# Shaping an antibody Fv against a DUF397 domain-containing protein

The starting design is an antibody Fv modelled around the C-terminal helix of its target, a DUF397 domain-containing protein from Actinomycetes. None of these binders has been made or assayed; every structure and binding effect is a computed prediction.

Target sequence: MSSEDATSLLFTGIDPNTGGGGSPTVWVDDENWDILVQSTTADGATITKIGDTEWVPGHAKGVPAHESVIRIPSRMVPILRKACDVAEQRAAADGS

Starting design: VH: QVQLVQSGAEVVKPGASVKVSCKASGYTFSNPWIHWVRQAPGQGLEWIGSISRYSGKTNYAQKFQGRATLTVDTSISTAYMELSRLRSDDTAVYYCTRRASYKGKRKKVWGKGTTVTVSS VL: DIVMTQTPLSLSVTPGQPASISCKSSQSVDDPDIPTIVSWYLQKPGQSPQSLIYKVSNRYSGVPDRFSGSGSGTDFTLKISRVEAEDVGVYYCGQATANGTTFGSGTKVEIK

Computed backbone of the complex, before any changes:
Amino acid sequence: MSSEDATSLLFTGIDPNTGGGGSPTVWVDDENWDILVQSTTADGATITKIGDTEWVPGHAKGVPAHESVIRIPSRMVPILRKACDVAEQRAAADGS
Amino acid sequence: QVQLVQSGAEVVKPGASVKVSCKASGYTFSNPWIHWVRQAPGQGLEWIGSISRYSGKTNYAQKFQGRATLTVDTSISTAYMELSRLRSDDTAVYYCTRRASYKGKRKKVWGKGTTVTVSS
Amino acid sequence: DIVMTQTPLSLSVTPGQPASISCKSSQSVDDPDIPTIVSWYLQKPGQSPQSLIYKVSNRYSGVPDRFSGSGSGTDFTLKISRVEAEDVGVYYCGQATANGTTFGSGTKVEIK
């Protein structure tokens, strides 16, 4: 799509406790209905626990270098739920 | 490359049911929703409903609620539309349609249609 | 349900001349969570419908740039800047919402 790629991102919500700096934020990408999340990197202990556990039998352990673990605060759960609903509803409307 | 292949024409009696299939070839579809649209002879387009291949969630036009049933079989990339208690005014061409994206190009794919004739 | 009123019902155009088709919805489509999703379709004689325009003004791949869509609120327009012989057929608008799609009744475009 054109130089208006920013118009394809649907702002869904920001942490209600924002101080104006980097705050958890959620968008829906209206080209493919992915959810984009800005939030803090999980702490090292959490990442290590995730990477050292076999969550799915036969699946390789570890967090690949090109992937990240982020933490979304529980106060953002209603906004994340809204983003999921918006993504699904917009995909349904677009497919018609 | 990207096609929706529909089942063949049907002639059915009033009161019976019909089940139309729509098979996707390929996996480049970017939208999980499959939509069903019909067109009676000499008439316009009429939306029947939609189904998500990810969740199986359905939406139906009010007119078809309780008569139309949409299903998917993801193992064979096929969606189905069943219409029950058929009447003569259900005679129409039934289309499936779905959005695809191939190499960044946005396309909307329509099946060729399945003619359903309800005749005594 | 939203009603899409499409005008005119038929249009006879001299080749090379412009054409304009109007579609008016009974309710505003400017939902903040599901912004305007109005589409335009062409059905050539004996063929399946084909999609021309999505999200009011965006052309699908392969659609000639002589087709343009515009509008907001309840009023939407498809324009063909110079009608060609292959543009003959029935044009439909459609408005999609979370609860489904409503089509206009169609506009038959013919060449004089």

Numbering runs sequentially along each chain. Heavy-chain Asn31 and Trp33 rest against the target's helix around Ala91, while light-chain loops cover target Gln89, Arg90 and Ala93. Heavy-chain His35 and Lys108 and light-chain Thr101 hydrogen-bond to the target's last residue, Ser96. Basic binder side chains pair with Glu88 and Asp94 on the helix and with Asp30 and Glu31 in a neighbouring target loop.

Each step alters the working design, the best so far, and is compared with it. Replacements carry forward only when they improve on it.

## CDR-L1 and the acidic loop

Q: Step 1 puts valine in place of light-chain Ile37, in CDR-L1. What happens?

A: The replacement is predicted to be tolerated. Valine is one carbon smaller but still reaches target Ala93, which suggests that a small hydrophobic group suffices here. With no gain, the starting design remains the working design.

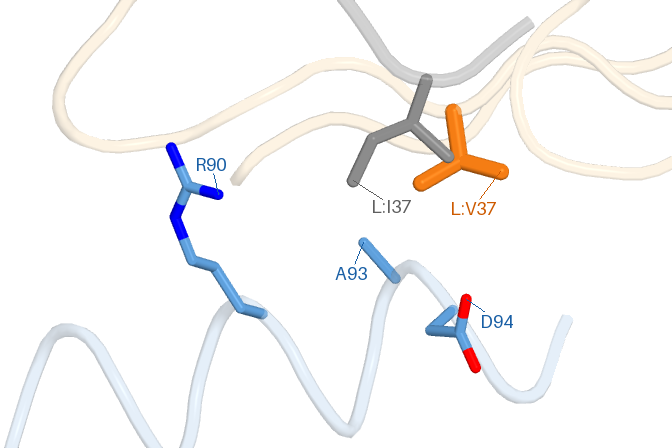
Valine in place of light-chain Ile37 near target Arg90, Ala93 and Asp94, with the old side chain gray, the new one orange and target residues blue. Only one of the repeated predictions is pictured each time, with dashes for its possible hydrogen bonds; a bond that most other predictions lack is treated as absent in the text.

Q: What about glutamine in place of light-chain Asp33, in the same loop?

A: Predicted affinity is about the same, so it is not kept. Aspartate forms a salt bridge with target Lys82 and touches Val86. Glutamine loses the charge pairing but lies against both, and its backbone hydrogen-bonds to target Arg90. The salt bridge seems dispensable.

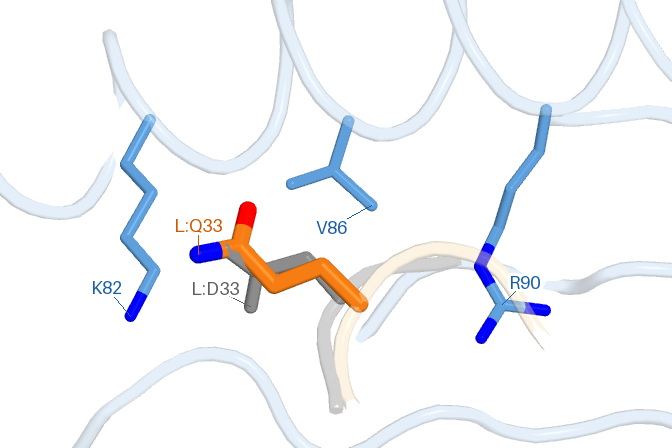
Glutamine in place of light-chain Asp33, with target Lys82, Val86 and Arg90.

Q: How does histidine in place of heavy-chain Arg106, in CDR-H3, compare?

A: It performs about equally in silico and is left behind. Arginine's salt bridges to target Glu31 and Asp94 give way to a hydrogen bond with Glu31. Light-chain Pro35 and Ile37 make new contacts with target Arg90, which may offset the loss.

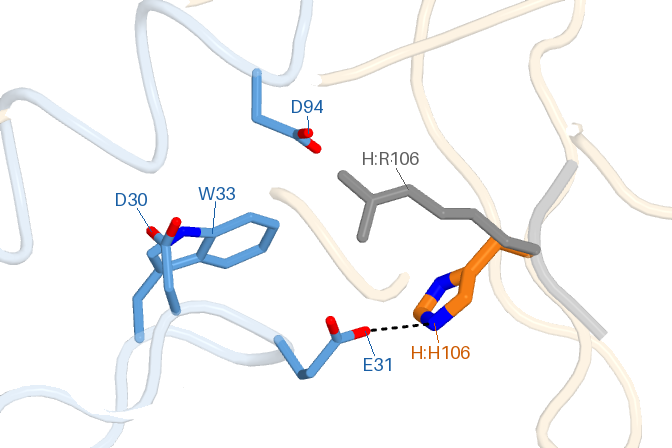
Histidine in place of heavy-chain Arg106, with target Asp30, Glu31, Trp33 and Asp94.

## Around the helix and the target's tail

Q: Step 4 combines histidine in place of heavy-chain Asn31, isoleucine in place of heavy-chain His35, alanine in place of light-chain Pro35 and methionine in place of light-chain Thr101. How does it fare?

A: The set is predicted to be severely damaging and is dropped. No reliable binding arrangement emerges, so only the old contacts can be read. Asn31 hydrogen-bonds to the backbone of target Ala91, His35 and Thr101 hold target Ser96, and Pro35 touches target Arg90. Disturbing several polar anchors together is a plausible cause.

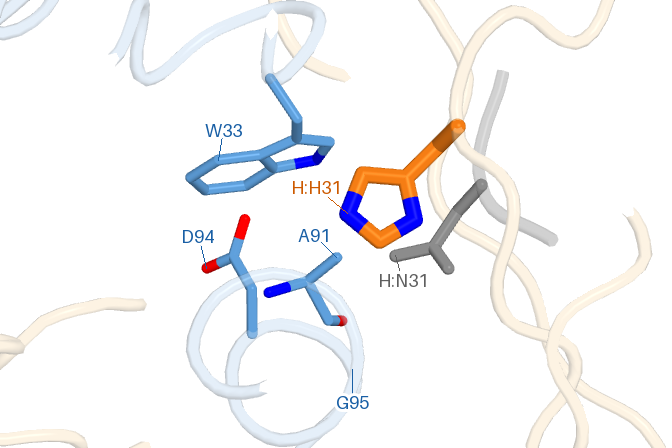
Histidine in place of heavy-chain Asn31, with target Trp33, Ala91, Asp94 and Gly95.

Q: Step 5 alters only the light chain: asparagine in place of Asp33, leucine in place of Ile34, phenylalanine in place of Ile37 and glycine in place of Lys55. What follows?

A: Predicted affinity is lower, and the working design stands. Leucine touches target Val86 where isoleucine touched Gln89, and phenylalanine covers target Asp94 as well as Ala93. Asn33 and Gly55 make no lasting contact, so the salt bridges to target Lys82 and Asp30 disappear. Since step 2 gives up the first harmlessly, Lys55 is a reasonable suspect, though it is not isolated.

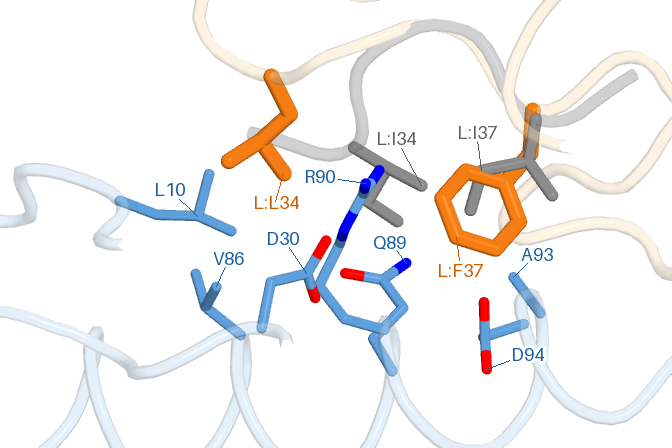
Phenylalanine in place of light-chain Ile37 and leucine in place of light-chain Ile34, with target residues including Val86, Gln89, Ala93 and Asp94.

Q: Consider tyrosines in place of heavy-chain Asn31 and Arg106, with glycine in place of light-chain Asn58 and proline in place of light-chain Thr101. What is expected?

A: The combination is expected to hurt greatly and is discarded. The complex cannot be modelled with confidence. Asn58 has no regular contact to lose, but tyrosine cannot reproduce Arg106's salt bridges and may be too bulky for Asn31's place beside target Trp33 and Ala91. Proline lacks the hydroxyl that Thr101 can offer target Ser96.

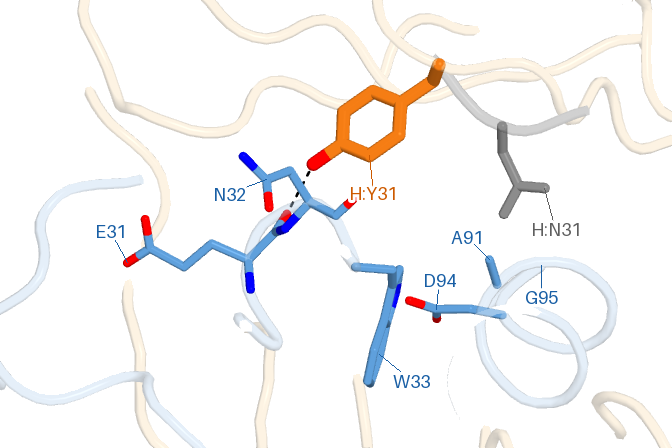
Tyrosine in place of heavy-chain Asn31, with target residues including Trp33, Ala91 and Gly95.

Q: What does arginine in place of light-chain Ile37 do?

A: It is predicted to be tolerated, without an advantage worth keeping. Arginine retains the contact with target Ala93, adds one with target Trp33 and forms a salt bridge with target Asp30. The binder shifts, however, and light-chain Ile34 and Pro35 lose their contacts with target Gln89 and Arg90. The gains and losses may cancel.

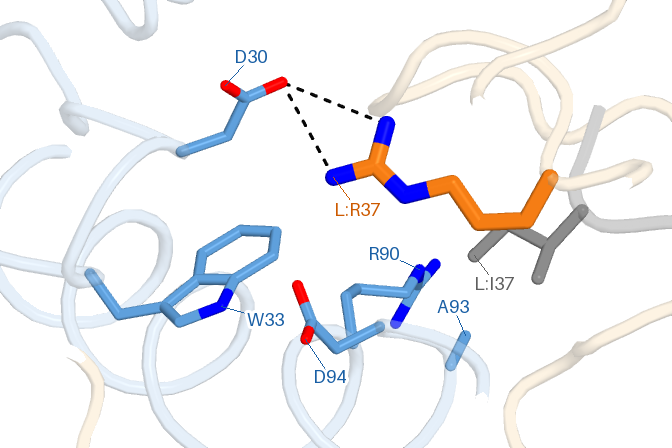
Arginine in place of light-chain Ile37, with target Asp30, Trp33, Arg90, Ala93 and Asp94.

Q: Step 8 has glutamine in place of heavy-chain Arg106, arginine in place of heavy-chain Lys108, and valines in place of light-chain Asp33 and Thr101. Where does it land?

A: It underperforms badly in silico and goes no further. Its placement on the target is too uncertain to interpret. Positions 106 and 33 have each given up their salt bridges without penalty, which directs suspicion to Lys108 and Thr101, both bonded to the target's tail. Valine has threonine's shape but cannot form its side-chain hydrogen bond.

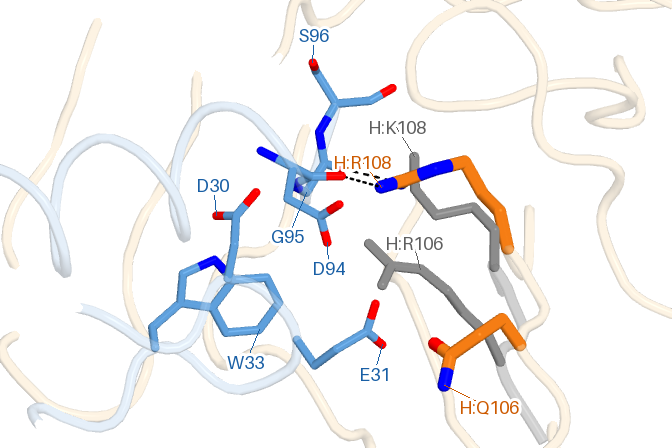
Arginine in place of heavy-chain Lys108 and glutamine in place of heavy-chain Arg106, with target residues including Glu31, Asp94, Gly95 and Ser96.

Q: Does glutamate in place of light-chain Asp33 matter?

A: Predicted affinity hardly moves, and the working design stays. Glutamate keeps the negative charge, yet holds neither target Lys82 nor Val86. This edge of the interface apparently contributes little.

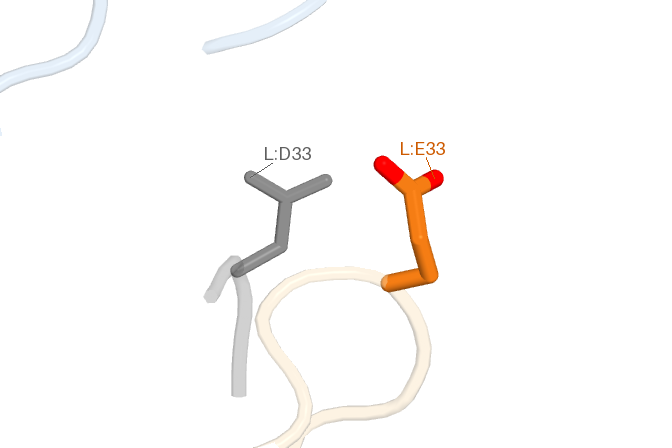
Glutamate in place of light-chain Asp33, with the old binder laid onto the new pose and no target residue close enough to draw.

Q: Step 10 brings lysine in place of heavy-chain Asn31, asparagine in place of heavy-chain Thr97, tyrosine in place of light-chain Asp33 and proline in place of light-chain Thr101. What is the result?

A: Predicted affinity is far lower, and the set is rejected. No trustworthy complex is obtained. Thr97 only grazes target Gly95, and Asp33 has proved replaceable. Losing the short polar side chains that bond to target Ala91 and Ser96 is a likelier explanation.

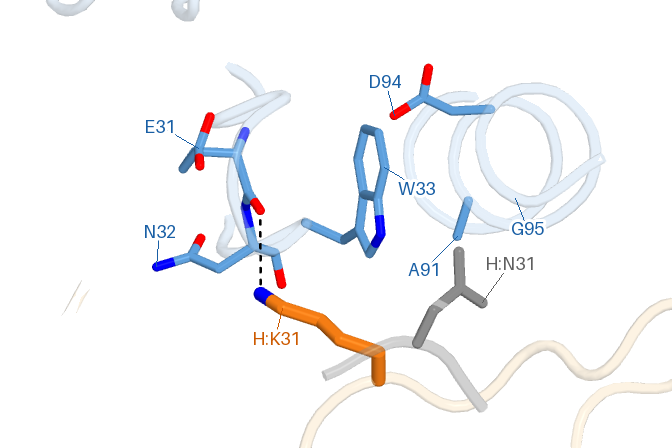
Lysine in place of heavy-chain Asn31, with target residues including Trp33, Ala91 and Gly95.

Q: Take serine in place of Asn31, glutamate in place of Ser55 and tyrosine in place of Arg99 on the heavy chain, plus glutamate in place of light-chain Thr101. How do they compare?

A: Together they are expected to hurt severely, and none is kept. The model finds no dependable fit. Ser55 skims target Glu88, so glutamate there could be repelled, while tyrosine must fit where Arg99 meets target Trp33 and Asp94. Every step so far that loses a reliable fit replaces Thr101, though always alongside other residues.

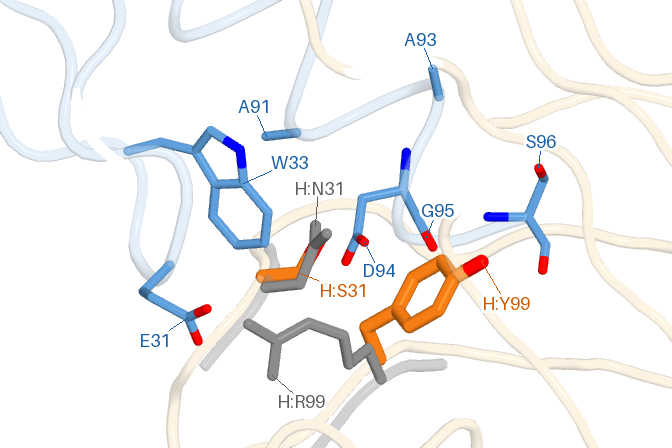
Tyrosine in place of heavy-chain Arg99 and serine in place of heavy-chain Asn31, laid onto the earlier design's pose, with target residues including Trp33, Ala91 and Asp94.

## The heavy-chain face

Q: What comes of tyrosine in place of heavy-chain Trp33, in CDR-H1?

A: The replacement is predicted to be damaging, so tryptophan stays. Both rings cover target Glu88, Ala91 and Ala92. Tyrosine adds a hydrogen bond to Glu88, while heavy-chain Lys57 loses its salt bridge to that residue. The hydroxyl may suit this largely nonpolar patch poorly, but the contacts do not settle the cause.

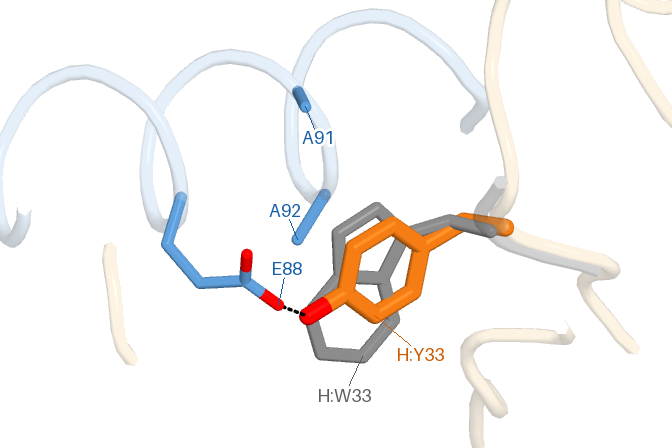
Tyrosine in place of heavy-chain Trp33, with target Glu88, Ala91 and Ala92.

Q: And leucine in place of heavy-chain Ala100, in CDR-H3?

A: It is expected neither to help nor to hurt, and is not adopted. Neither side chain consistently touches the target, so the extra bulk seems to have nothing to engage.

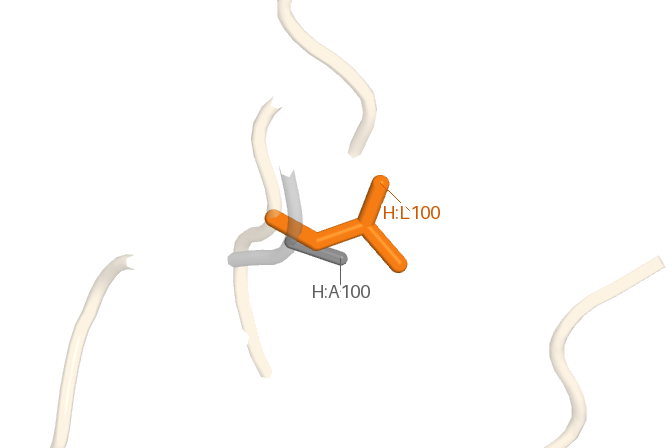
Leucine in place of heavy-chain Ala100, with no target residue close enough to draw.

Q: Step 14 puts methionine in place of heavy-chain Arg99. What is the effect?

A: Predicted affinity is higher, and this becomes the working design. Methionine keeps the contact with target Trp33 but gives up the salt bridge to Asp94. Elsewhere, heavy-chain Trp33 gains a hydrogen bond to the backbone of target Glu88, while the salt bridges to target Glu31 and Lys82 lapse. A flexible, uncharged chain probably sits more comfortably against the target's indole ring, since burying a charge is costly and heavy-chain Arg106 can still pair with Asp94.

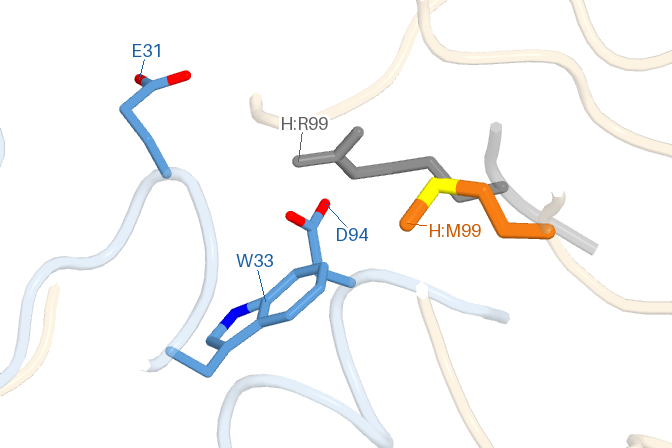
Methionine in place of heavy-chain Arg99, with target Glu31, Trp33 and Asp94.

Q: Step 15 adds glycine in place of heavy-chain Ser30, phenylalanine in place of heavy-chain Trp33, valine in place of light-chain Ile37 and leucine in place of light-chain Gly100. How does it do?

A: It outperforms the working design in silico, and all four replacements carry forward. Phenylalanine covers target Glu88, Ala91 and Ala92 without tryptophan's hydrogen bond, and heavy-chain Pro32 now meets Ala91. Valine keeps target Ala93 and Asp94 but releases Arg90. Position 30 still only brushes target Trp33, and Leu100 makes no sustained contact.

A wholly nonpolar ring may suit the alanines, although no single replacement can take the credit. Heavy-chain Lys57 loses its salt bridge here too, so that loss alone is unlikely to explain step 12.

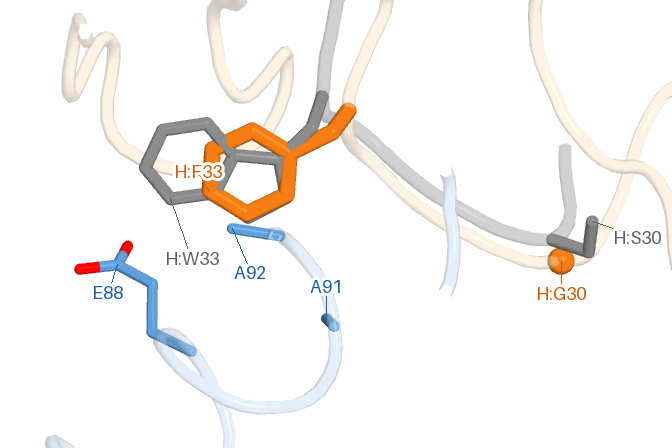
Phenylalanine in place of heavy-chain Trp33 and glycine in place of heavy-chain Ser30, with target Glu88, Ala91 and Ala92.

## The helix tip and the neighbouring loop

Q: Step 16 uses asparagine in place of His35 and leucines in place of Ala100 and Ser101 on the heavy chain, with phenylalanine in place of light-chain Pro35. What happens?

A: The set is predicted to be advantageous and becomes the working design. Histidine bonds to the backbone of target Ala92 and Ser96, whereas asparagine bonds to that of Gly95 and still touches Ser96. Phenylalanine extends proline's contact with target Arg90 to Ala93. Leu101 reaches target Asn32, which serine did not, while Leu100 stays out of contact. Fuller coverage of the helix may help, but the contributions cannot be separated.

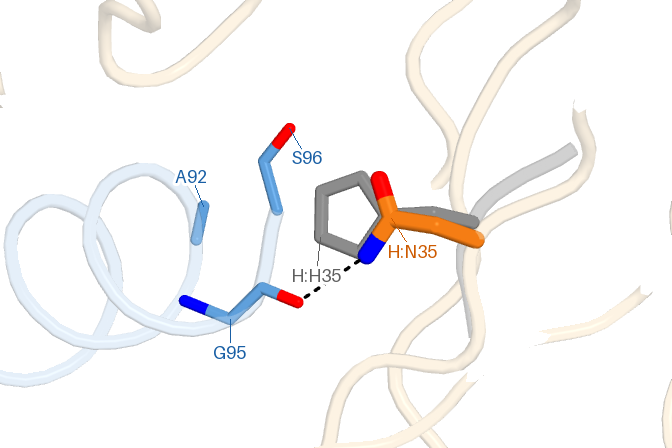
Asparagine in place of heavy-chain His35, with target Ala92, Gly95 and Ser96.

Q: What about asparagine in place of heavy-chain Leu101?

A: It is predicted to be tolerated, with no gain, so leucine remains. The contact with target Asn32 disappears, and asparagine only grazes target Glu31. Leucine's contact therefore seems unlikely to be the main source of the previous improvement.

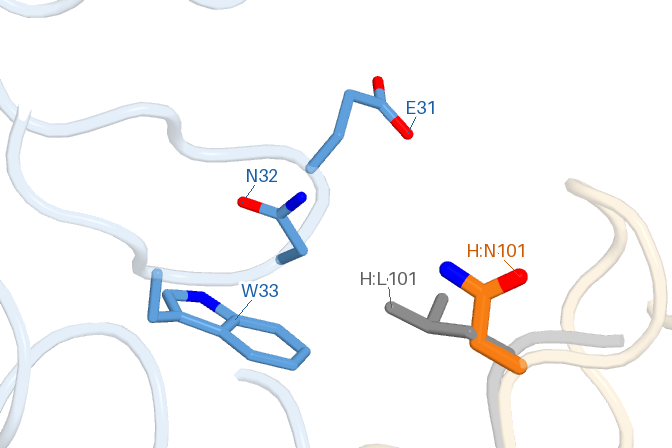
Asparagine in place of heavy-chain Leu101, with target Glu31, Asn32 and Trp33.

Q: Step 18 has asparagine in place of Gly30, isoleucine in place of Asn35 and serine in place of Leu101 on the heavy chain, with isoleucine in place of light-chain Phe35. How does it fare?

A: It underperforms in silico and is not kept. Heavy-chain Ile35 touches target Gly95 and Ser96 but lacks asparagine's hydrogen bond. Light-chain Ile35 keeps target Arg90 but trades Ala93 for Gln89. Ser101 bonds to the backbone of target Glu31 and touches target Trp33, which position 30 continues to skim. Since heavy-chain position 101 has accepted a polar residue before, the two isoleucines are the likelier causes.

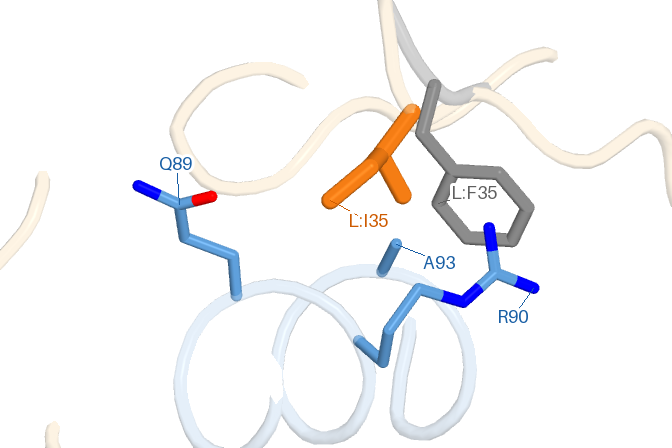
Isoleucine in place of light-chain Phe35, with target Gln89, Arg90 and Ala93.

## What this target wants

The best design overall comes from step 16. It far outperforms the start in silico, and its interface is modelled with confidence. It carries heavy-chain Gly30, Phe33, Asn35, Met99, Leu100 and Leu101, with light-chain Phe35, Val37 and Leu100.

Final design: VH: QVQLVQSGAEVVKPGASVKVSCKASGYTFGNPFINWVRQAPGQGLEWIGSISRYSGKTNYAQKFQGRATLTVDTSISTAYMELSRLRSDDTAVYYCTRMLLYKGKRKKVWGKGTTVTVSS VL: DIVMTQTPLSLSVTPGQPASISCKSSQSVDDPDIFTVVSWYLQKPGQSPQSLIYKVSNRYSGVPDRFSGSGSGTDFTLKISRVEAEDVGVYYCGQATANLTTFGSGTKVEIK

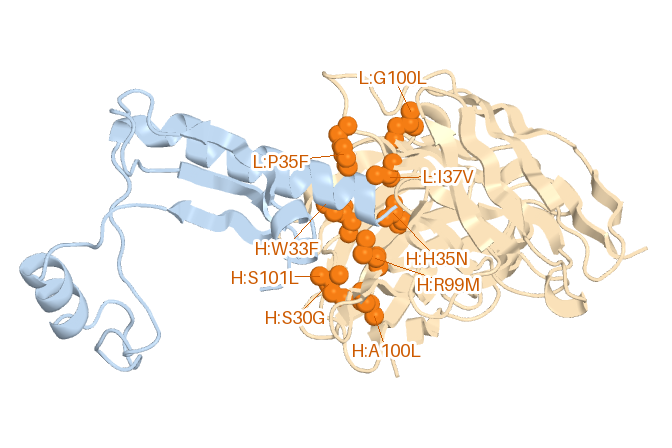
The whole final complex, with the target pale blue, the binder pale orange and side chains that differ from the start shown as orange spheres.

The predictions favor nonpolar cover for the alanine-rich helix: heavy-chain Phe33 over target Ala91 and Ala92, and light-chain Phe35 and Val37 around target Ala93. They also favor methionine over arginine at heavy-chain position 99, against target Trp33. This is the only improvement traced to a single replacement.

Around that core, the models favor polar partners for the helix end and tail. Heavy-chain Asn31 bonds to target Ala91, heavy-chain Asn35 to Gly95, and heavy-chain Lys108 and light-chain Thr101 to Ser96. Heavy-chain Arg106 and light-chain Lys55 supply positive charge near target Asp94 and Asp30, although histidine is tolerated at 106. Light-chain position 33 and heavy-chain positions 100 and 101 appear permissive.

The predictions argue against tyrosine at heavy-chain position 33. With less certainty, because these changes occur only in groups, they also argue against isoleucine at heavy-chain position 35, removing light-chain Lys55, and replacing heavy-chain Asn31 or, above all, light-chain Thr101.